# Side-chain swaps in a minibinder against a DUF11 domain-containing protein

The target is a DUF11 domain-containing protein from Ponticaulis sp.

Target sequence: MVSAVVFGLMSLPAFAEGLLVEQRAEVAVSVEMETGETVEELRPAELVRPGETVVFTVHFENQMAEAAENIVLEMPVPEEMVFVQGSADYEGVNTLYSVGDGVFHSWSDLIIEDETGSRSAGADDVRAIKWVFTDAVPANTVDEISFRAVLK

Starting binder sequence: QNRENTIGLYTGLYQAPEDDPDIKRPVFVQYAYEDDDGDLIYYVKDALGNYYDVYASDVLIFDLN

Predicted structure:
């Protein structure tokens, strides 16, 4: 899920008119170049097999004539996939995580409580990612933000 | 439940190149509706940018309740 949340008393239709948000999914493959070097290439994730890494990207555009403030983007992580730790970190963005209870925390504060007690969450416990932008997104900005996950 | 703007892993056979249960096809759910038989349907966009309808029961998504 790509969720764009604008804090304030704005309705979702008004937000949708000002900020374009599109998602894509790509599989990361290793490709050997003519030089013998191996590089990573991203290809559309039309089929994904266990063990393959998918890059989920949110493309966003602020189509307004003014800066967009209080931008929050949210993406789910399917339980069939394992989040790649660190892959959602960006300058100017406070990245938060949920284990599926609808409550978001920093990585270091993410806790699992189960029948046996409490433990720090790991990458396999992540069920949603939230990017909270610390600065306004300037007028006419076109940019991307992404995370990686591996299919189990 | 009404699902919009979420990711799913499509496991059904519509336009599938093969019937392998381990293969997943990421899809982006645009909206959901019920068909005439009462089945829940997702209108999805796939990784190639194609749009089509699939049964929600064939899509694995994280349900946050």
């Amino acid at each position: 899920m790509v969720s764009a949340v604008v804090f304030g008393l704005m309705s979702l239709p008004a937000f949708a008119e000002g900020l374009l948000v599109e998602q894509r999914a790509e599989v990361a493959v290793s490709v050997e170049m003519e030089t013998g070097e191996t590089v990573e290439e991203l290809r559309p994730a039309e089929l994904v097999r266990p063990g393959e890494t998918v890059v989920f990207t949110v493309h966003f555009e602020n189509q307004m004539a003014e800066a967009a403030e209080n931008i929050v983007l949210e993406m789910p992580v399917p339980e069939e996939m394992v989040f790649v730790q660190g892959s959602a970190d960006y300058e100017g963005v406070n990245t938060l995580y949920s284990v599926g209870d609808g409550v978001f925390h920093s990585w270091s504060d993410l806790i699992i409580e189960d029948e046996t007690g409490s433990r720090s969450a790991g990458a396999d416990d992540v069920r949603a990612i939230k990017w909270v932008f610390t600065d306004a997104v300037p007028a006419n900005t076109v940019d991307e933000i992404s995370f990686r996950a591996v299919l189990k | 439940q009404n699902r919009e703007n979420t990711i799913g892993l499509y496991t059904g056979l519509y336009q599938a190149p093969e019937d392998d249960p381990d293969i997943k096809r990421p899809v982006f759910v645009q909206y959901a509706y019920e068909d005439d038989d009462g089945d829940l349907i997702y209108y999805v966009k796939d990784a190639l940018g194609n749009y089509y309808d699939v049964y929600a029961s064939d899509v694995l998504i994280f349900d946050l309740n």

None of these binders has been made or tested; all structures and binding effects are computed predictions.

## Variant 1: I7M+F28T

Ile7, in the binder's first strand, rests against target Phe56, Met75 and Pro76. Phe28, in its third strand, covers target Gln23, Arg24, Ala25 and Phe56.

The pair is predicted to be strongly deleterious and is dropped. No reliable bound arrangement emerges. Flexible methionine and small threonine may both pack less well, but their effects cannot be separated.

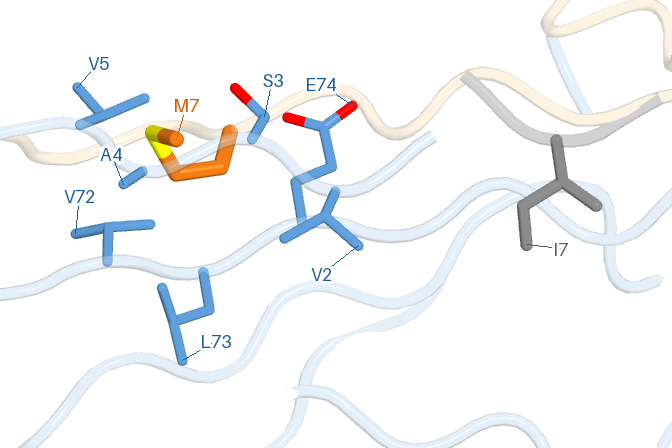
I7M overlaid on the earlier pose near target Val72, Leu73 and Glu74, with the old side chain gray, the new one orange and target residues blue. The close-ups each come from a single predicted structure, whose polar contacts are dashed; the text follows the consensus of the predictions, so the two can differ.

## Variant 2: T6L

Binder Thr6, in the first strand, only grazes target Pro76.

The modelled interface improves, and T6L is carried forward. Leu6 packs against target Val72, and the binder shifts: its Glu4 also reaches Val72, its Asn5 hydrogen-bonds to the backbone of target Glu69 and Asn70, and its Ile7 leaves its former packing partners. The hydrophobic contact probably helps align the first strand with the target's strand.

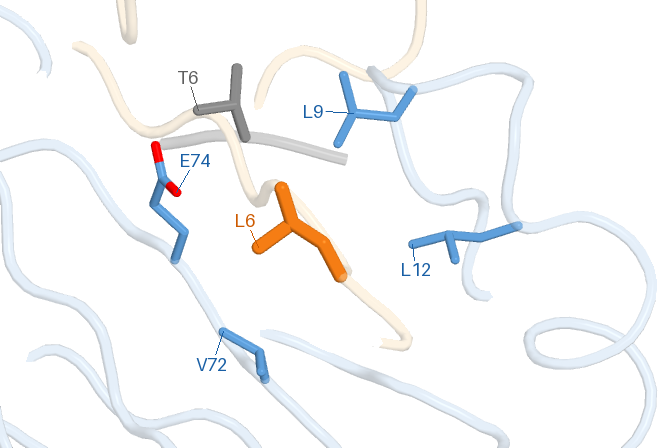
T6L, with both binders overlaid, near target Val72 and Glu74.

## Variant 3: F28M+A47I

Binder Phe28 lies across target Gln23, Arg24 and Ala25, while binder loop residue Ala47 meets target Ala45.

This variant is expected to be a much weaker binder than the T6L design, and it cannot be placed on the target with confidence. Losing the flat ring, crowding the loop with a branched side chain, or both could be responsible.

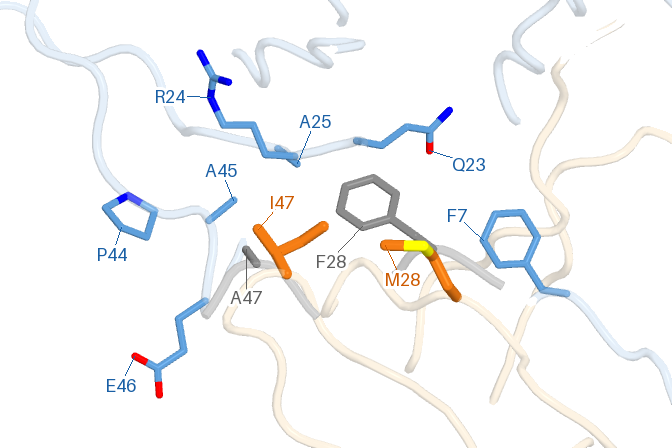
F28M and A47I near target Gln23 to Ala25 and Pro44 to Glu46.

## Variant 4: L13K+A32P

Leu13, in the binder's second strand, touches target Pro78 and Met81. Ala32, in its third, has no consistent target contact.

The modelled interface deteriorates sharply. Neither new residue holds a contact, and the binder shifts, regaining some Ile7 packing but losing the Glu4 and Asn5 contacts that came with T6L. Lysine plausibly suits the nonpolar patch poorly, and proline, lacking a backbone NH, may disrupt the strand.

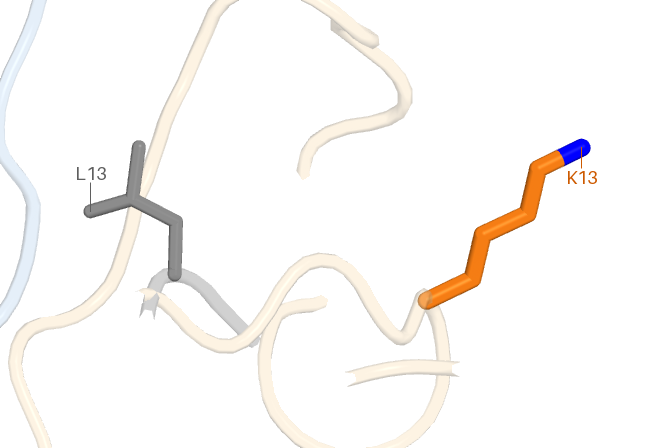
L13K, with both binders overlaid and no target residue near enough to draw.

## Variant 5: K24V

Binder loop residue Lys24 forms a backbone hydrogen bond with target Val48 and leans on target Leu151.

The swap is predicted to impair binding. Val24 keeps both interactions; elsewhere, binder Thr11 loses its hydrogen bond to target Gln23, and binder Phe62 reaches target Pro76. The local contacts do not explain the decline.

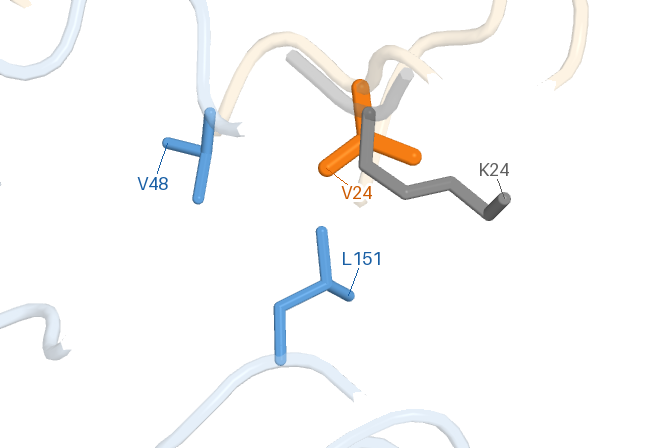
K24V beside target Val48 and Leu151.

## Variant 6: L48D

Leu48, in a binder loop, sits against target Pro44 and Glu46.

Aspartate here is predicted to be deleterious. It loses Pro44 and puts a negative charge beside Glu46. Repulsion and lost packing likely outweigh new contacts between binder Tyr10 and target Leu9 and Met10.

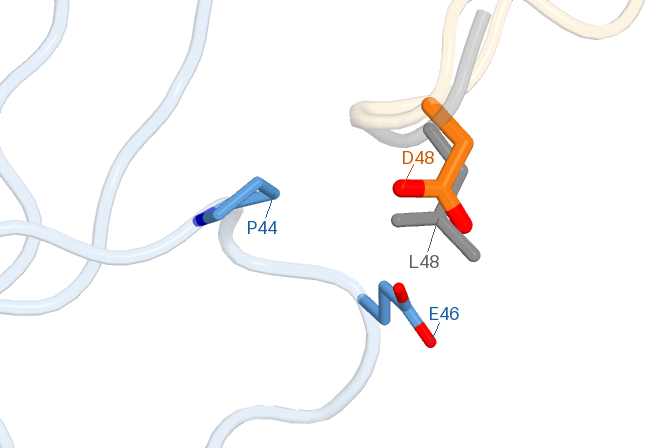
L48D beside target Pro44 and Glu46.

## Variant 7: I7W+L48Q

In the best design so far, binder Ile7 pairs its backbone with target Val72 and Glu74 and packs against Leu73 between them. Binder Leu48 touches target Pro44 and Glu46.

Together the swaps are predicted to impair binding severely, leaving no dependable pose. Tryptophan may be too bulky for the paired strands, though polar glutamine could also contribute.

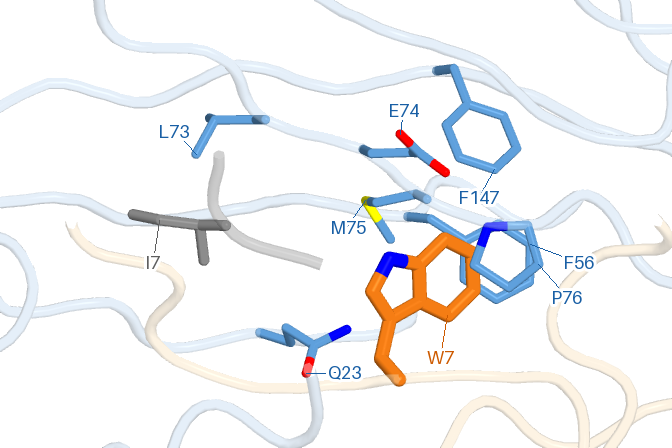
I7W overlaid on the earlier pose near target Phe56, Leu73 and Met75.

## Variant 8: Q30F

Gln30, in the binder's third strand, has no regular partner on the target.

With phenylalanine, the modelled interface deteriorates. Phe30 gains a backbone hydrogen bond with target Ser11, and binder Lys45 bonds to the backbone of target Gln23, but binder Thr11 loses its bond to Gln23. That loss, shared with K24V, may be part of the cost.

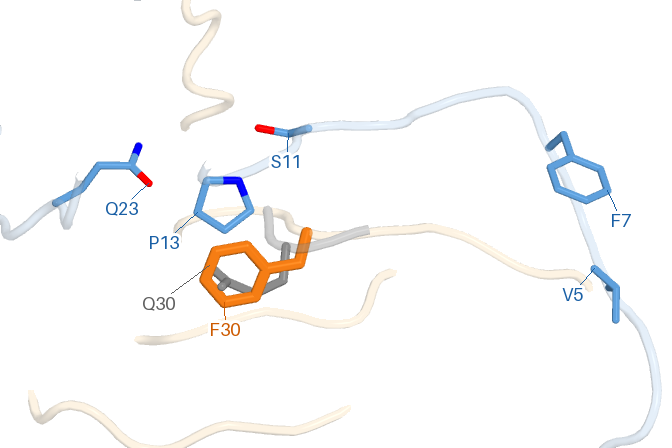
Q30F near target Phe7, Ser11 and Gln23.

## Variant 9: F28P+L48Y

Binder Phe28 spans target Gln23 to Ala25, and binder Leu48 rests on target Pro44 and Glu46.

A much weaker binder is expected, so the T6L design remains the best so far. Pro28 reaches only Gln23, whereas Tyr48 keeps leucine's partners and adds a hydrogen bond to Glu46. Replacing a ring with proline inside a strand seems the likelier problem, although neither swap is tried alone.

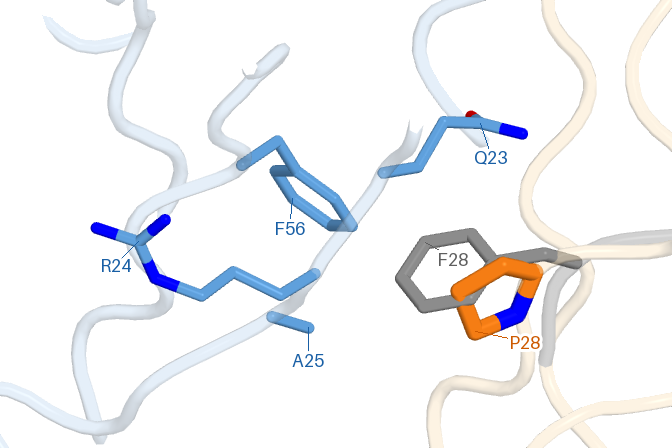
F28P near target Gln23, Arg24, Ala25 and Phe56.

## Variant 10: F62N

Phe62, in a loop near the binder's C-terminus, lies against target Gly100 and Arg127.

The swap is predicted to be beneficial and joins T6L. Asn62 still touches Arg127 and hydrogen-bonds to the target backbone there and at Val77. Nearby, binder Leu64 gains packing with target Met75, and the backbone of binder Asn65 bonds to target Glu74. A small amide probably suits this site because it satisfies backbone groups that a phenyl ring cannot.

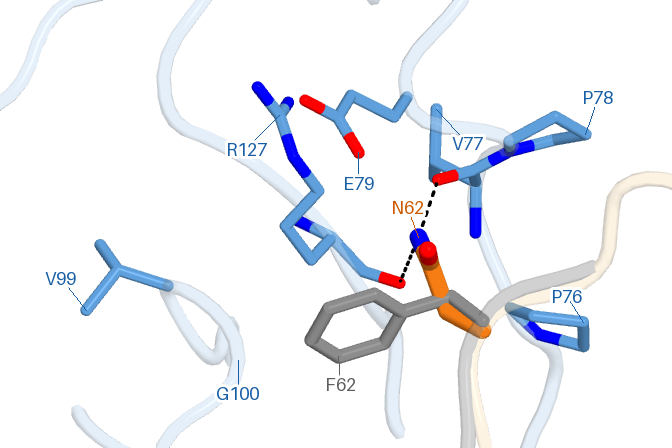
F62N near target Val77, Gly100 and Arg127.

## Variant 11: Y10K

Binder loop residue Tyr10 brushes target Gln23 and Pro76.

Lysine is predicted to be neutral and is not kept. It skims only Gln23. Binder Thr11 gains target Pro76, while the recently added contacts of binder Leu64 and Asn65 disappear. The ring appears to contribute little here.

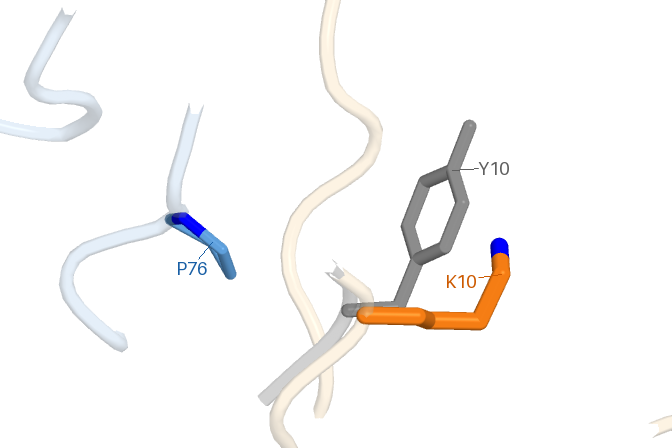
Y10K near target Pro76.

## Variant 12: P26E

Pro26, in the binder's third strand, nestles among target Ala25, Ala45 and Val48.

This variant is expected to be a weaker binder. Glu26 finds no lasting contact, and the binder adopts a different pose. These nonpolar side chains presumably offer nothing to offset burying a charge.

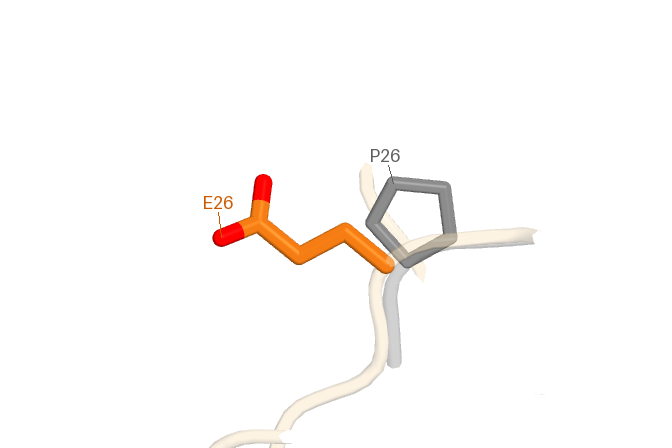
P26E, with both binders overlaid and no target residue near enough to draw.

## Variant 13: R3S

Arg3, in the binder's N-terminal loop, makes only glancing contact with target Asn70.

Predicted binding is essentially unchanged, and arginine stays. Ser3 is just as peripheral, which probably explains the tolerance. Elsewhere, gains around target Val2 and Phe7 accompany losses at target Ala16 and Glu74.

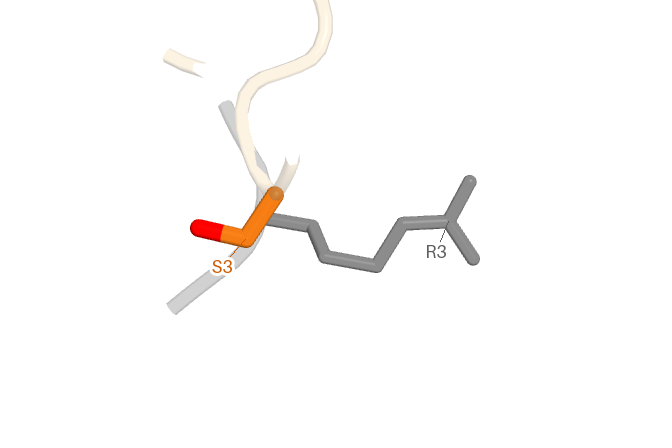
R3S, with no target residue near enough to draw.

## Variant 14: Y33E+A47R

Tyr33, in the binder's third strand, has no persistent target contact, while binder Ala47 touches target Ala45.

The combination is predicted to be highly deleterious, with no trustworthy placement on the target. As with A47I, a larger residue may not fit at position 47, but glutamate could instead unsettle the binder's own sheet.

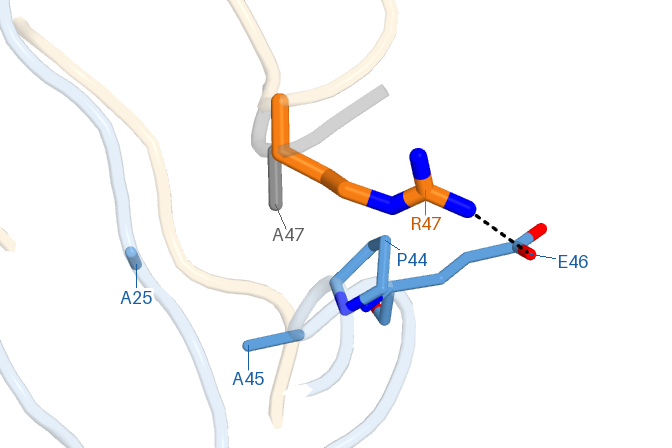
A47R near target Ala25, Pro44, Ala45 and Glu46.

## Variant 15: G8R+L64Y

Gly8, in the binder's first strand, scarcely reaches target Glu74. Leu64, in its C-terminal loop, lies along target Glu74, Met75 and Pro76.

The pair is predicted to improve binding, and both swaps are carried forward. Arg8 forms a salt bridge with Glu74. Tyr64 packs against target Glu74, Met75 and Ala128, hydrogen-bonds to the Glu74 backbone, and pairs its own backbone with target Gly102. Binder Asn62 loses its packing on target Arg127, and binder Asn65 its bond to Glu74. Charge complementarity and tyrosine's mix of ring and hydroxyl could each help; neither can be credited alone.

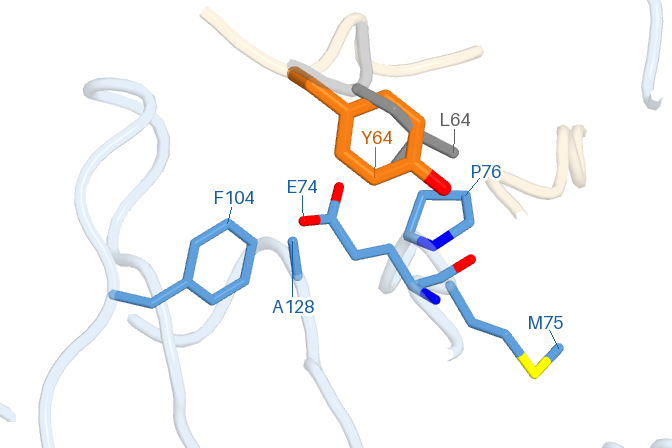
L64Y near target Glu74, Met75, Phe104 and Ala128.

## Variant 16: Y31S

Tyr31, in the binder's third strand, leans on target Val6.

The modelled interface is about as good with serine, which is not adopted. Ser31 merely grazes target Phe7, suggesting that the ring's contact with Val6 is dispensable.

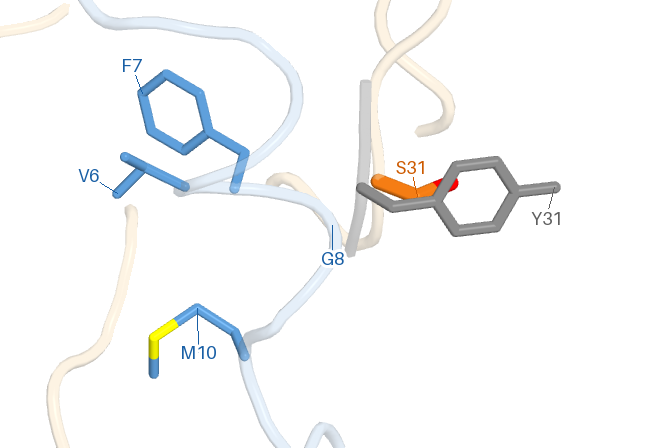
Y31S near target Val6, Phe7 and Met10.

## Variant 17: I23K

Binder loop residue Ile23 rests against target Leu47 and Arg49.

The swap is predicted to be neutral and is set aside. Lys23 keeps both partners despite bringing its positive charge near Arg49, and binder Ala47 gains target Pro44. Lysine's long hydrocarbon stem may substitute for isoleucine.

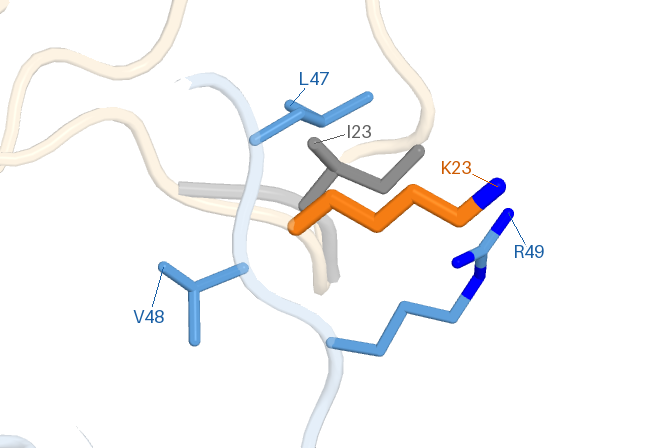
I23K beside target Leu47, Val48 and Arg49.

## Variant 18: N5Q+Q30K

Asn5, in the binder's first strand, hydrogen-bonds to the backbone of target Glu69, Asn70 and Val72. Binder Gln30 lightly touches target Met10.

No appreciable change in binding is expected, and neither swap is kept. Gln5 preserves those bonds and adds packing against target Ala16 and Ile71, while Lys30 stays marginal. The bonds to Asn70 and Val72 use the binder's backbone, which may explain the tolerance.

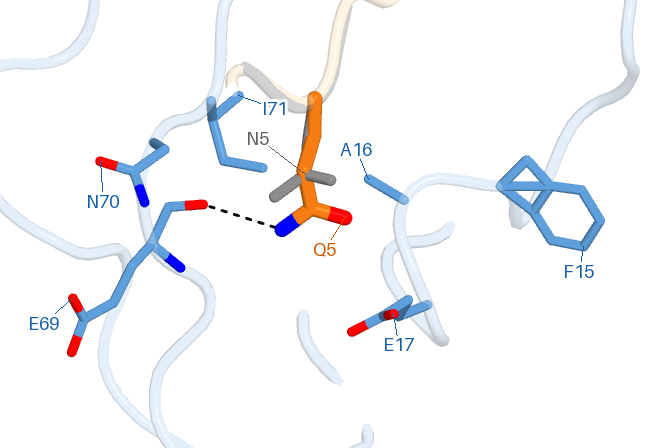
N5Q near target Ala16, Glu69, Asn70 and Ile71.

## The resulting design

The best design overall is variant 15, carrying T6L+G8R+F62N+L64Y. Its interface is confidently modelled, and it is expected to be a much stronger binder than the starting design.

Final sequence: QNRENLIRLYTGLYQAPEDDPDIKRPVFVQYAYEDDDGDLIYYVKDALGNYYDVYASDVLINDYN

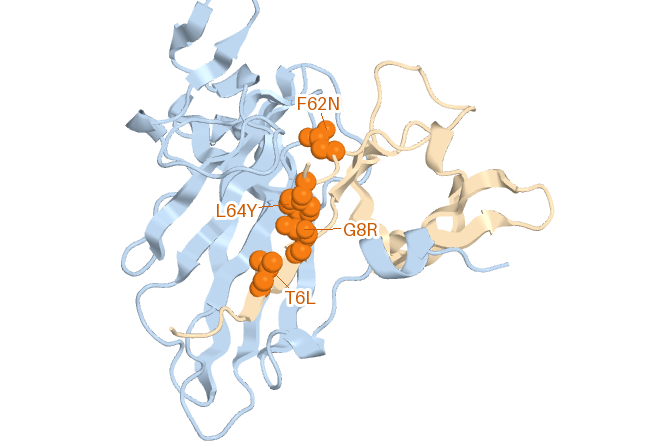
The final complex, with the target pale blue, the binder pale orange and the side chains of T6L, G8R, F62N and L64Y as orange spheres.

## What this target wants from a binder

The predictions favor a first strand whose backbone pairs with target Asn70 to Glu74 through binder positions 5, 7 and 9. Aliphatic side chains support it: Leu6 against target Val72, Ile7 against target Leu73, and Leu9 against target Val58 and Met75. The C-terminal loop is best served by groups that hydrogen-bond to the target backbone, most clearly Asn62. Tyr64 and positively charged Arg8 are favored as a pair around target Glu74.

Elsewhere, the predictions favor keeping the binder's nonpolar contacts. Single swaps support Pro26 among target Ala25, Ala45 and Val48, and Leu48 beside target Pro44 and Glu46; acidic residues are best avoided at both. Binder Lys24 and Gln30 are preferred to valine and phenylalanine, respectively. Binder Ile7, Leu13, aromatic Phe28 and small Ala47 also look worth preserving, and new prolines in strands look risky, though this evidence comes only from paired swaps. Binder positions 3, 5, 10, 23 and 31 tolerate the replacements tried, without predicted gain.